# Fitting a nanobody to a lipoyl-binding domain

How does a binder cover exposed hydrocarbon without stranding the polar groups beside it? That is the problem posed by this site on a lipoyl-binding domain-containing protein from Lactobacillaceae, where nonpolar side chains lie among amides and carboxylates. Burying the former is favorable, while burying the latter usually costs energy unless new partners replace the displaced water.

Target sequence: MNEATYFWTKEIDGKTRVGLTKAGQDELGSIKFANLPSVGDQVTAGKTLMSVEAEKAVSDIDSPVSGKIVAVNPQLDNDFDALNGEAEADAWLVDVQPA

Starting nanobody: DVQLVESGGGLVQAGGSLRLSCAASGFTVGSSTMYWGRQAPGKGREWVSGIFKGTDRTAYASSVKGRFTISRDNAKNTLYLQMNNLKPEDTALYYCVKFRDFDDLQTSGGGGSLYWGQGTQVTVSS

Modelled complex:
């Protein structure tokens, strides 16, 4: 999953927050489990940010940006409903500090 | 080479218990995000329970919560699923799954790969 319409980005205190648009959420379907990145990981634009076990398929979510992971949405530790909820702002994945 | 070999399945009466094992090689189970899935005949696959890399945080499908326990033993490099109070609807082929490591994903092309075992059959008689 790497189409620009599936992601939103927002600058927060010099960091880039990456989240899923409603279209991105609908493309994944109901997420059951995920392989999350860790704080400190270096991610490259176009490479896999995380992998998800979803109702439709196992999908890779490719990063739209490069940088160091400085936060992971803490709700993804035990509740993926944030990525299938009504508010797009709650469907964020990571904060990335650009190089 | 990543390999996953499940064992511990069998025939059990409703209300019984089984412990499934997934012997892993080619990677360290403690540093990988892994899960158990199951597939009943003629049905789609169902995610059952997962364990996150680097921690002992676990997650469960609502249909098994309180009855099943996922765990791992890093010394034996083995993932476990303890299944208690088994029901006929738990009858399925159970398989373990490993996600690709993050570092591998950064150096190779996209396209997620899971590593799967062949599974072990669990049959719960009423």
């Amino acid at each position: 999953m790497n189409e620009a319409t599936y992601f939103w980005t927002k600058e927060i205190d010099g960091k880039t927050r990456v989240g899923l648009t409603k279209a991105g959420q609908d493309e994944l379907g109901s997420i059951k489990f995920a392989n999350l990145p860790s704080v400190g990981d270096q991610v490259t634009a176009g490479k896999t940010l995380m992998s998800v076990e979803a109702e439709k398929a196992v999908s890779d979510i490719d990063s739209p940006v490069s940088g160091k992971i400085v936060a992971v949405n803490p709700q993804l530790d035990n509740d993926f409903d944030a990525l299938n909820g009504e508010a797009e702002a709650d469907a964020w994945l990571v904060d990335v500090q650009p190089a | 080479d990543v390999q996953l070999v499940e064992s511990g399945g069998g025939l059990v009466q409703a209300g019984g218990s089984l412990r499934l094992s997934c012997a892993a090689s080619g990677f360290t189970v403690g540093s990988s995000t892994m899960y158990w899935g199951r597939q009943a005949p003629g049905k789609g696959r169902e995610w059952v329970s997962g364990i996150f890399k680097g921690t002992d945080r676990t997650a469960y499908a609502s249909s098994v919560k309180g009855r099943f326990t996922i765990s791992r033993d890093n010394a034996k490099n083995t993932l476990y699923l303890q299944m208690n109070n088994l029901k006929p609807e738990d009858t399925a082929l159970y398989y373990c799954v490993k996600f690709r490591d993050f570092d591998d994903l950064q150096t190779s092309g996209g396209g997620g790969s899971l590593y799967w075992g062949q599974g072990t059959q669990v049959t719960v008689s009423s």

Residues are numbered sequentially along each chain, not by an antibody scheme. Each variant is made from, and compared with, the best design so far, called the working design. All structures and shifts in binding described here are predictions, not measurements.

## 1. Y35F

Against the working design, the Y35F variant is predicted to tie on affinity and is set aside. In CDR1, Y35 packs against target F33 and E53 and hydrogen-bonds to E53. Phenylalanine keeps only the contact with F33, which suggests that the hydroxyl adds little.

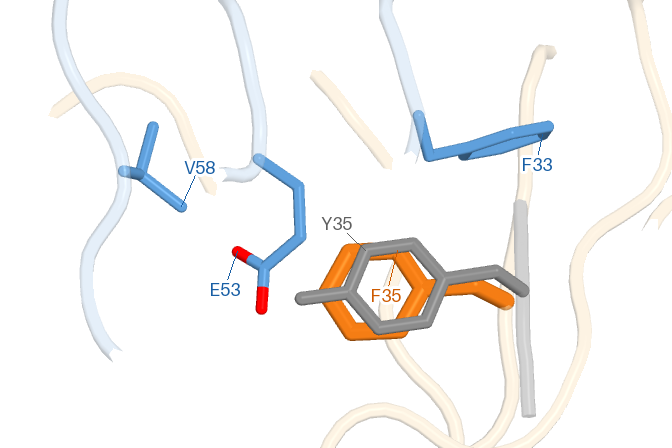
Y35F near target F33, E53 and V58, with the old side chain gray, the new one orange and target residues blue. Each close-up shows one of several predicted models, with close polar atoms joined by dashes; the description keeps to bonds found in a majority of the models.

## 2. L105H

It would seem from the prediction that L105H leaves affinity much lower, so leucine stays. This CDR3 residue rests against target T48, whereas the histidine variant cannot be placed reliably on the target. A flat, polar ring may be a poor substitute for branched hydrocarbon here.

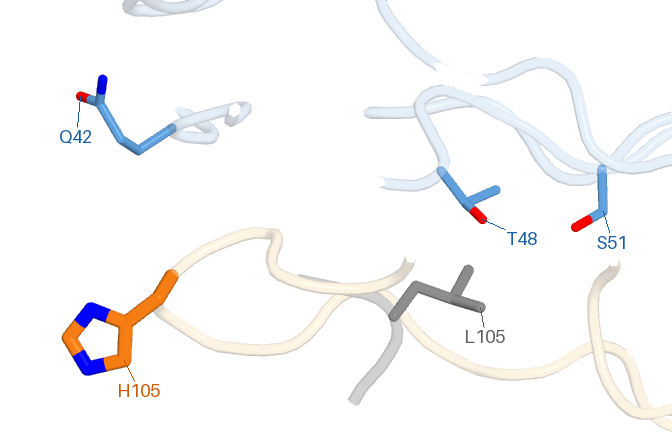
L105H laid onto the earlier design's pose, with target Q42, T48 and S51.

## 3. G112R

The G112R variant gains predicted affinity and becomes the working design. The backbone of G112, in CDR3, hydrogen-bonds to target D60, yet arginine forms no lasting contact with the target. The contacts do not explain the gain, though a stiffer loop or added positive charge near an acidic protein might.

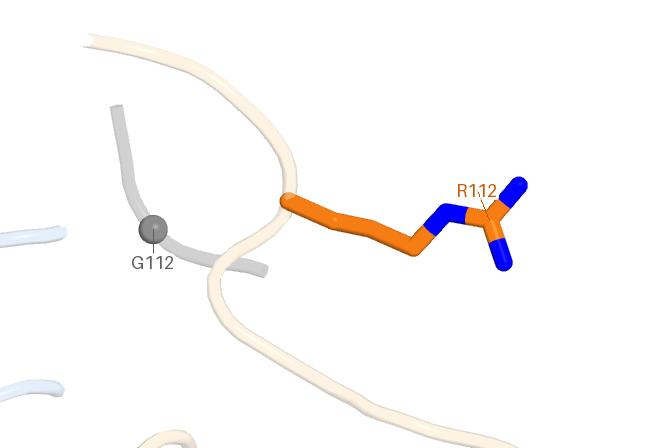
G112R, with the old binder laid onto the new pose and no target residue close enough to draw.

## 4. M34W

Swap in M34W and the nanobody ends up a weaker binder in the model, so methionine stays. Both side chains only graze target F33 from CDR1. Elsewhere, binder K53 gains a salt bridge to target D41, but binder F99, R100 and F102 lose their respective contacts with target A34, N35 and Q42. The bulky indole probably disturbs the support beneath CDR3.

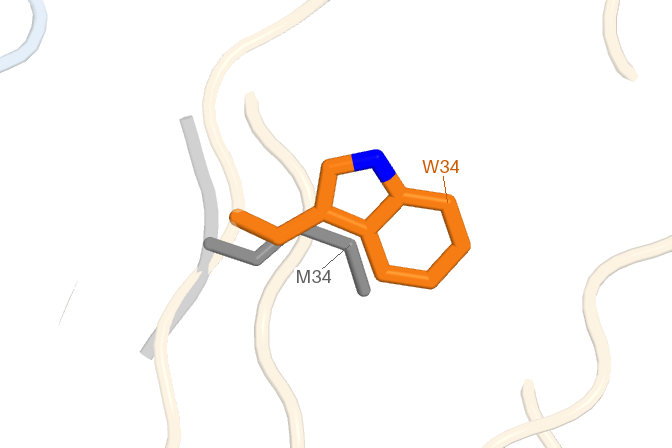
M34W, with no target residue close enough to draw.

## 5. F99N

What F99N does, basically, is cut predicted binding sharply, and it is dropped. In CDR3, F99 lies across target F33, A34, N35 and S51; with asparagine, no dependable binding arrangement emerges. A small polar amide presumably cannot replace the broad surface that the ring buries.

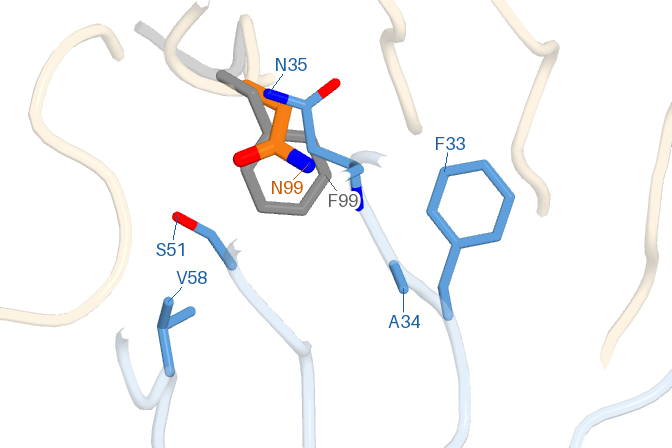
F99N laid onto the earlier design's pose, with target F33, A34, N35, S51 and V58.

## 6. F52V

The F52V variant's predicted affinity decreases, so phenylalanine remains. From CDR2, F52 touches target F33 and L36, while valine reaches only F33. Binder F102 and Q106 also lose their packing against target Q42 and V43, respectively. The shorter side chain seems to leave a nonpolar patch underfilled.

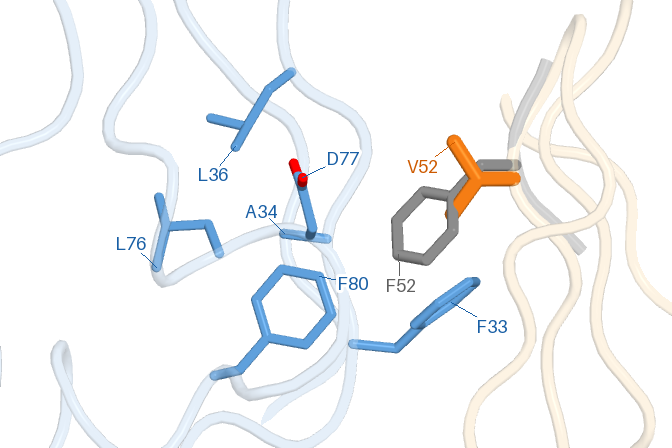
F52V among target F33, A34, L36, L76, D77 and F80.

## 7. F102L

Against the working design, the F102L variant wins on predicted affinity and is carried forward. In CDR3, phenylalanine lies against target D41, Q42, V43 and L49, whereas leucine settles against N35, P37 and M50. A close approach between two negative charges, binder D103 and target D41, disappears.

Binder R45 also regains a salt bridge to target E53, while binder F52 and F99 pick up target D77 and V52, respectively. Leucine appears to let the loop sit better, with a more suitable nonpolar contact and less repulsion.

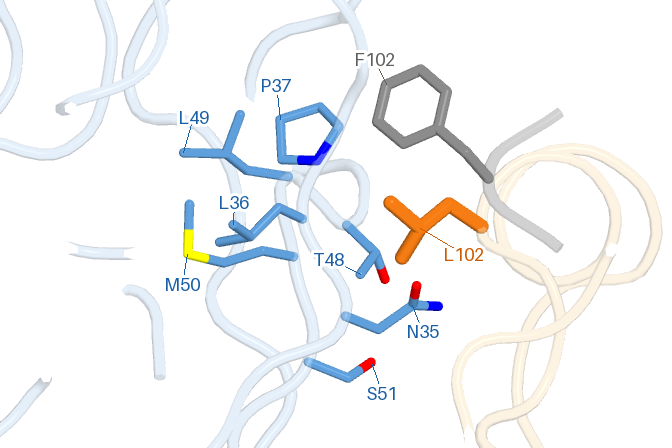
F102L beside target N35, L36, P37, T48, L49, M50 and S51.

## 8. Y35F

It would seem that Y35F, now alongside R112 and L102, leaves predicted affinity about where it was, and tyrosine stays. The ring still packs against target F33 and E53, losing only the hydrogen bond. Binder R45 may already give that carboxylate an adequate partner.

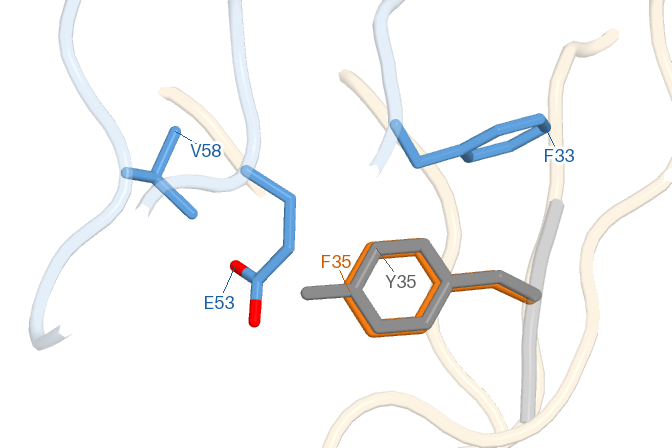
Y35F with target F33, E53 and V58.

## 9. A59Q

The A59Q variant gains affinity in the prediction and takes over as the working design. Alanine at this CDR2 position touches only target F33. Glutamine keeps that contact, extends to N78 and F80, and hydrogen-bonds to the backbone of L76, D77 and N78. Its length and amide likely let it fill space while satisfying polar groups, outweighing the loss of packing between binder F52 and target D77.

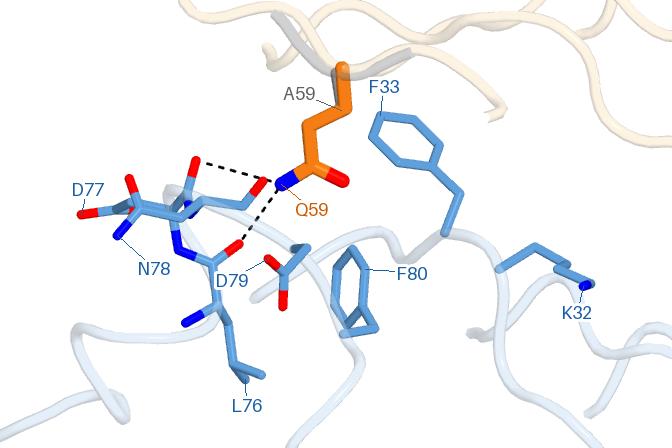
A59Q among target K32, F33, L76, D77, N78, D79 and F80.

## 10. T33I

Swap in T33I and the nanobody is expected to end up a far weaker binder, so threonine stays. Both residues pack against target F33 and N35 from CDR1, but only threonine hydrogen-bonds to N35. Binder F52 also loses touch with target F80. Isoleucine probably crowds the spot and covers the target's amide without offering it a partner.

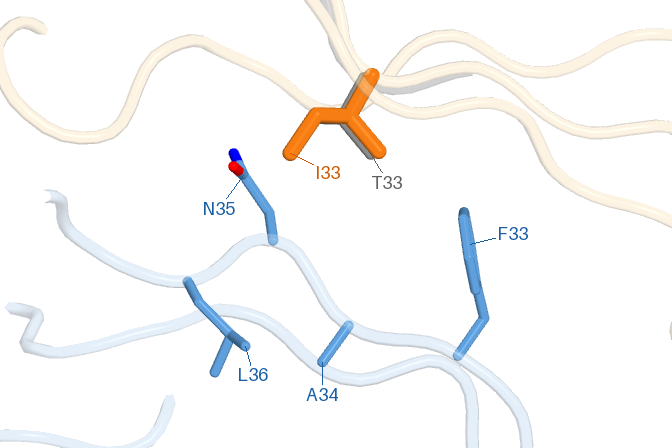
T33I beside target F33, A34, N35 and L36.

## 11. Y35F

What Y35F does with Q59 in place is leave predicted binding essentially as it was, and it is not adopted. Packing against target F33 and E53 again survives while the hydrogen bond goes. Unlike the hydroxyl of binder T33, this one looks dispensable.

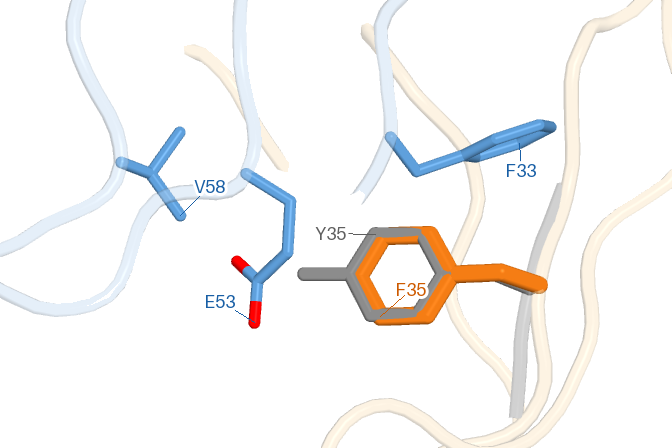
Y35F next to target F33, E53 and V58.

## 12. L114W

The L114W variant's predicted affinity is roughly maintained, so the working design stands. Leucine and tryptophan both lean on target V58 from CDR3, and binder Q106 adds a hydrogen bond to the backbone of target T44. The larger ring finds no new partner, suggesting that bulk is tolerated here without being useful.

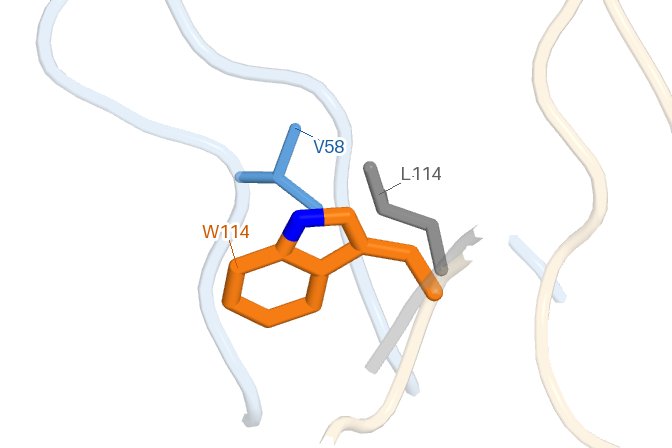
L114W beside target V58.

## 13. F99L

Against the working design, the F99L variant loses heavily on predicted affinity and is discarded. Binder F99 now spans target F33, A34, N35, S51 and V52, and with leucine the model finds no convincing way to seat the nanobody. Since asparagine fares similarly, nonpolar character alone seems insufficient: the ring's size and flatness probably matter.

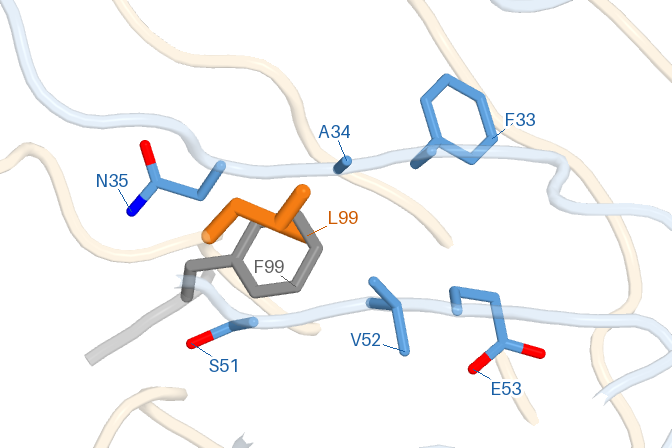
F99L laid onto the earlier design's pose, with target F33, A34, N35, S51, V52 and E53.

## 14. R100P

It would seem that R100P leaves computed affinity much lower, so arginine stays. The backbone hydrogen bond from this CDR3 position to target N35 survives. Binder Q106 gains a hydrogen bond to the backbone of target T44, while binder S113 loses one to target D60. These shifts hardly explain so large a drop; proline may strain the loop, or the positive charge may be missed.

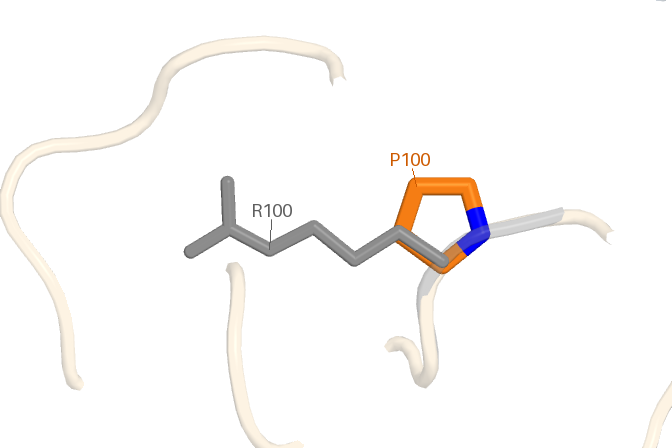
R100P, with no target residue close enough to draw.

## 15. I51F

The I51F variant roughly keeps its predicted affinity and is not carried forward. Either side chain at this CDR2 position merely brushes target F33. Binder K53 gains a hydrogen bond to target N35, with no evident benefit.

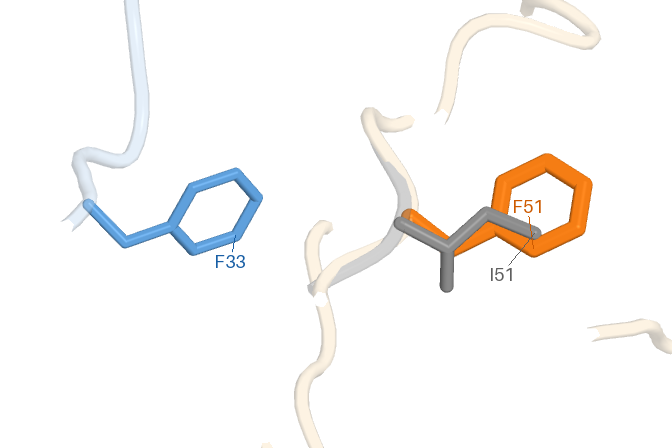
I51F near target F33.

## 16. L114A

Swap in L114A and the nanobody ends up a stronger binder in the model, making this the working design. Alanine still touches target V58, and binder F99 now reaches it too. Trimming the side chain may let that ring settle closer. Because tryptophan ties with leucine, however, the effect is not a simple trend with size.

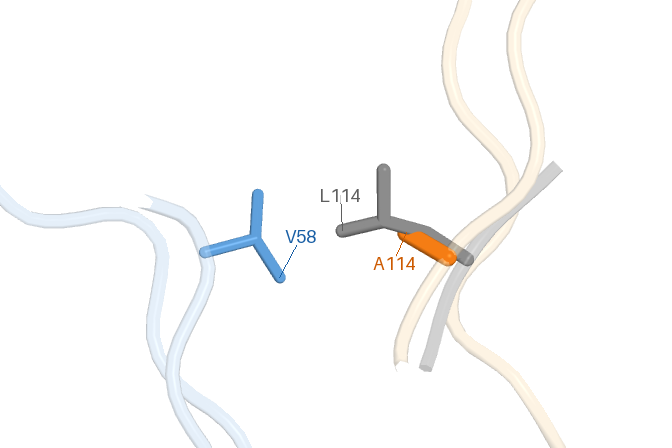
L114A beside target V58.

## 17. Y35R

What Y35R does is reduce predicted binding drastically, so tyrosine remains. Y35 packs against target F33 and E53 and hydrogen-bonds to the latter. Arginine could in principle pair with that glutamate, but the variant yields no trustworthy complex. Given the ties with phenylalanine, the aromatic ring appears to be what this position needs.

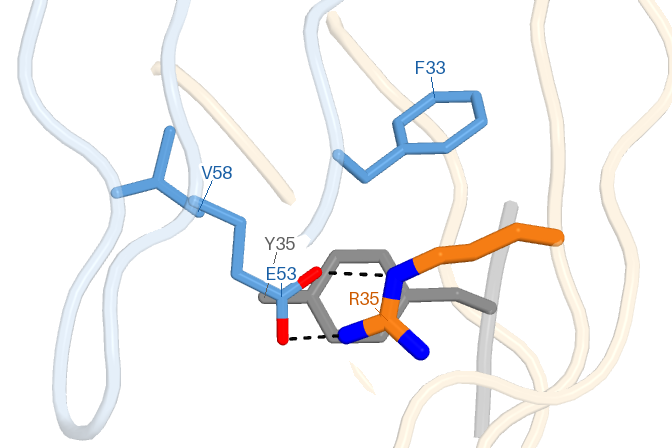
Y35R laid onto the earlier design's pose, with target F33, E53 and V58.

## 18. Q59A

The Q59A variant's predicted affinity decreases, and glutamine is kept. Returning to alanine preserves contact with target F33 but gives up packing against N78 and F80 and the hydrogen bonds to the L76 and D77 backbone. Binder F52 regains target D77, apparently too little to compensate. The reversal supports the value of glutamine's reach.

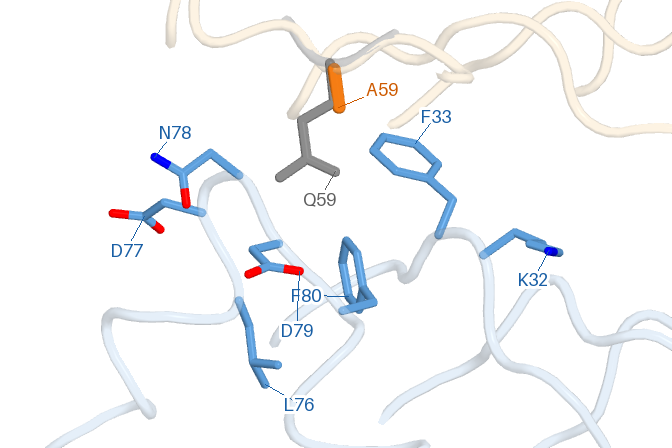
Q59A among target K32, F33, L76, D77, N78, D79 and F80.

## The resulting design

The best design combines A59Q, F102L, G112R and L114A. It is predicted to bind far better than the starting nanobody, with a confidently modelled interface.

Final sequence: DVQLVESGGGLVQAGGSLRLSCAASGFTVGSSTMYWGRQAPGKGREWVSGIFKGTDRTQYASSVKGRFTISRDNAKNTLYLQMNNLKPEDTALYYCVKFRDLDDLQTSGGGRSAYWGQGTQVTVSS

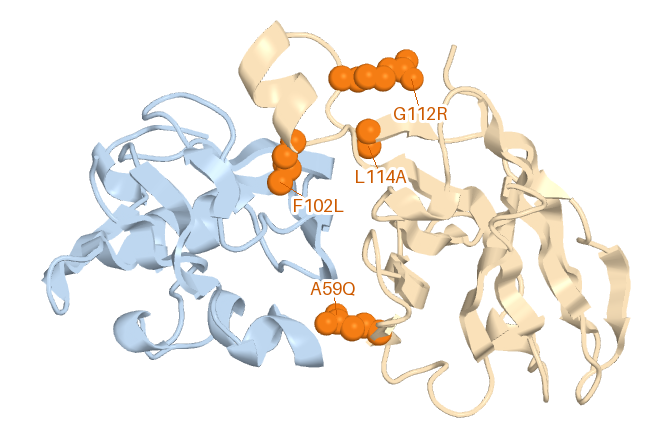
The final complex, with the target pale blue, the binder pale orange and side chains that differ from the start as orange spheres.

## What this target wants

The predictions favor aromatic rings around target F33: phenylalanine at binder positions 52 and 99, and tyrosine or phenylalanine at 35. Framework W47 also packs there, though it is never varied. Along CDR3, they favor leucine at 102 against target P37 and M50, leucine at 105 against T48, and alanine at 114 beside V58. Arginine is preferred at 112 for unclear reasons.

Polar groups are favored in particular places: binder T33 paired with target N35, and binder Q59 reaching the backbone of target L76 and D77. Binder R45 and R57 form salt bridges with target E53 and D77, respectively, but their contribution is untested.

The predictions argue against shrinking the rings at binder positions 52 and 99, or placing isoleucine at 33, tryptophan at 34, arginine at 35, proline at 100 or histidine at 105. An extra hydrogen bond or a larger side chain does not by itself improve predicted binding; it has to suit its neighbors.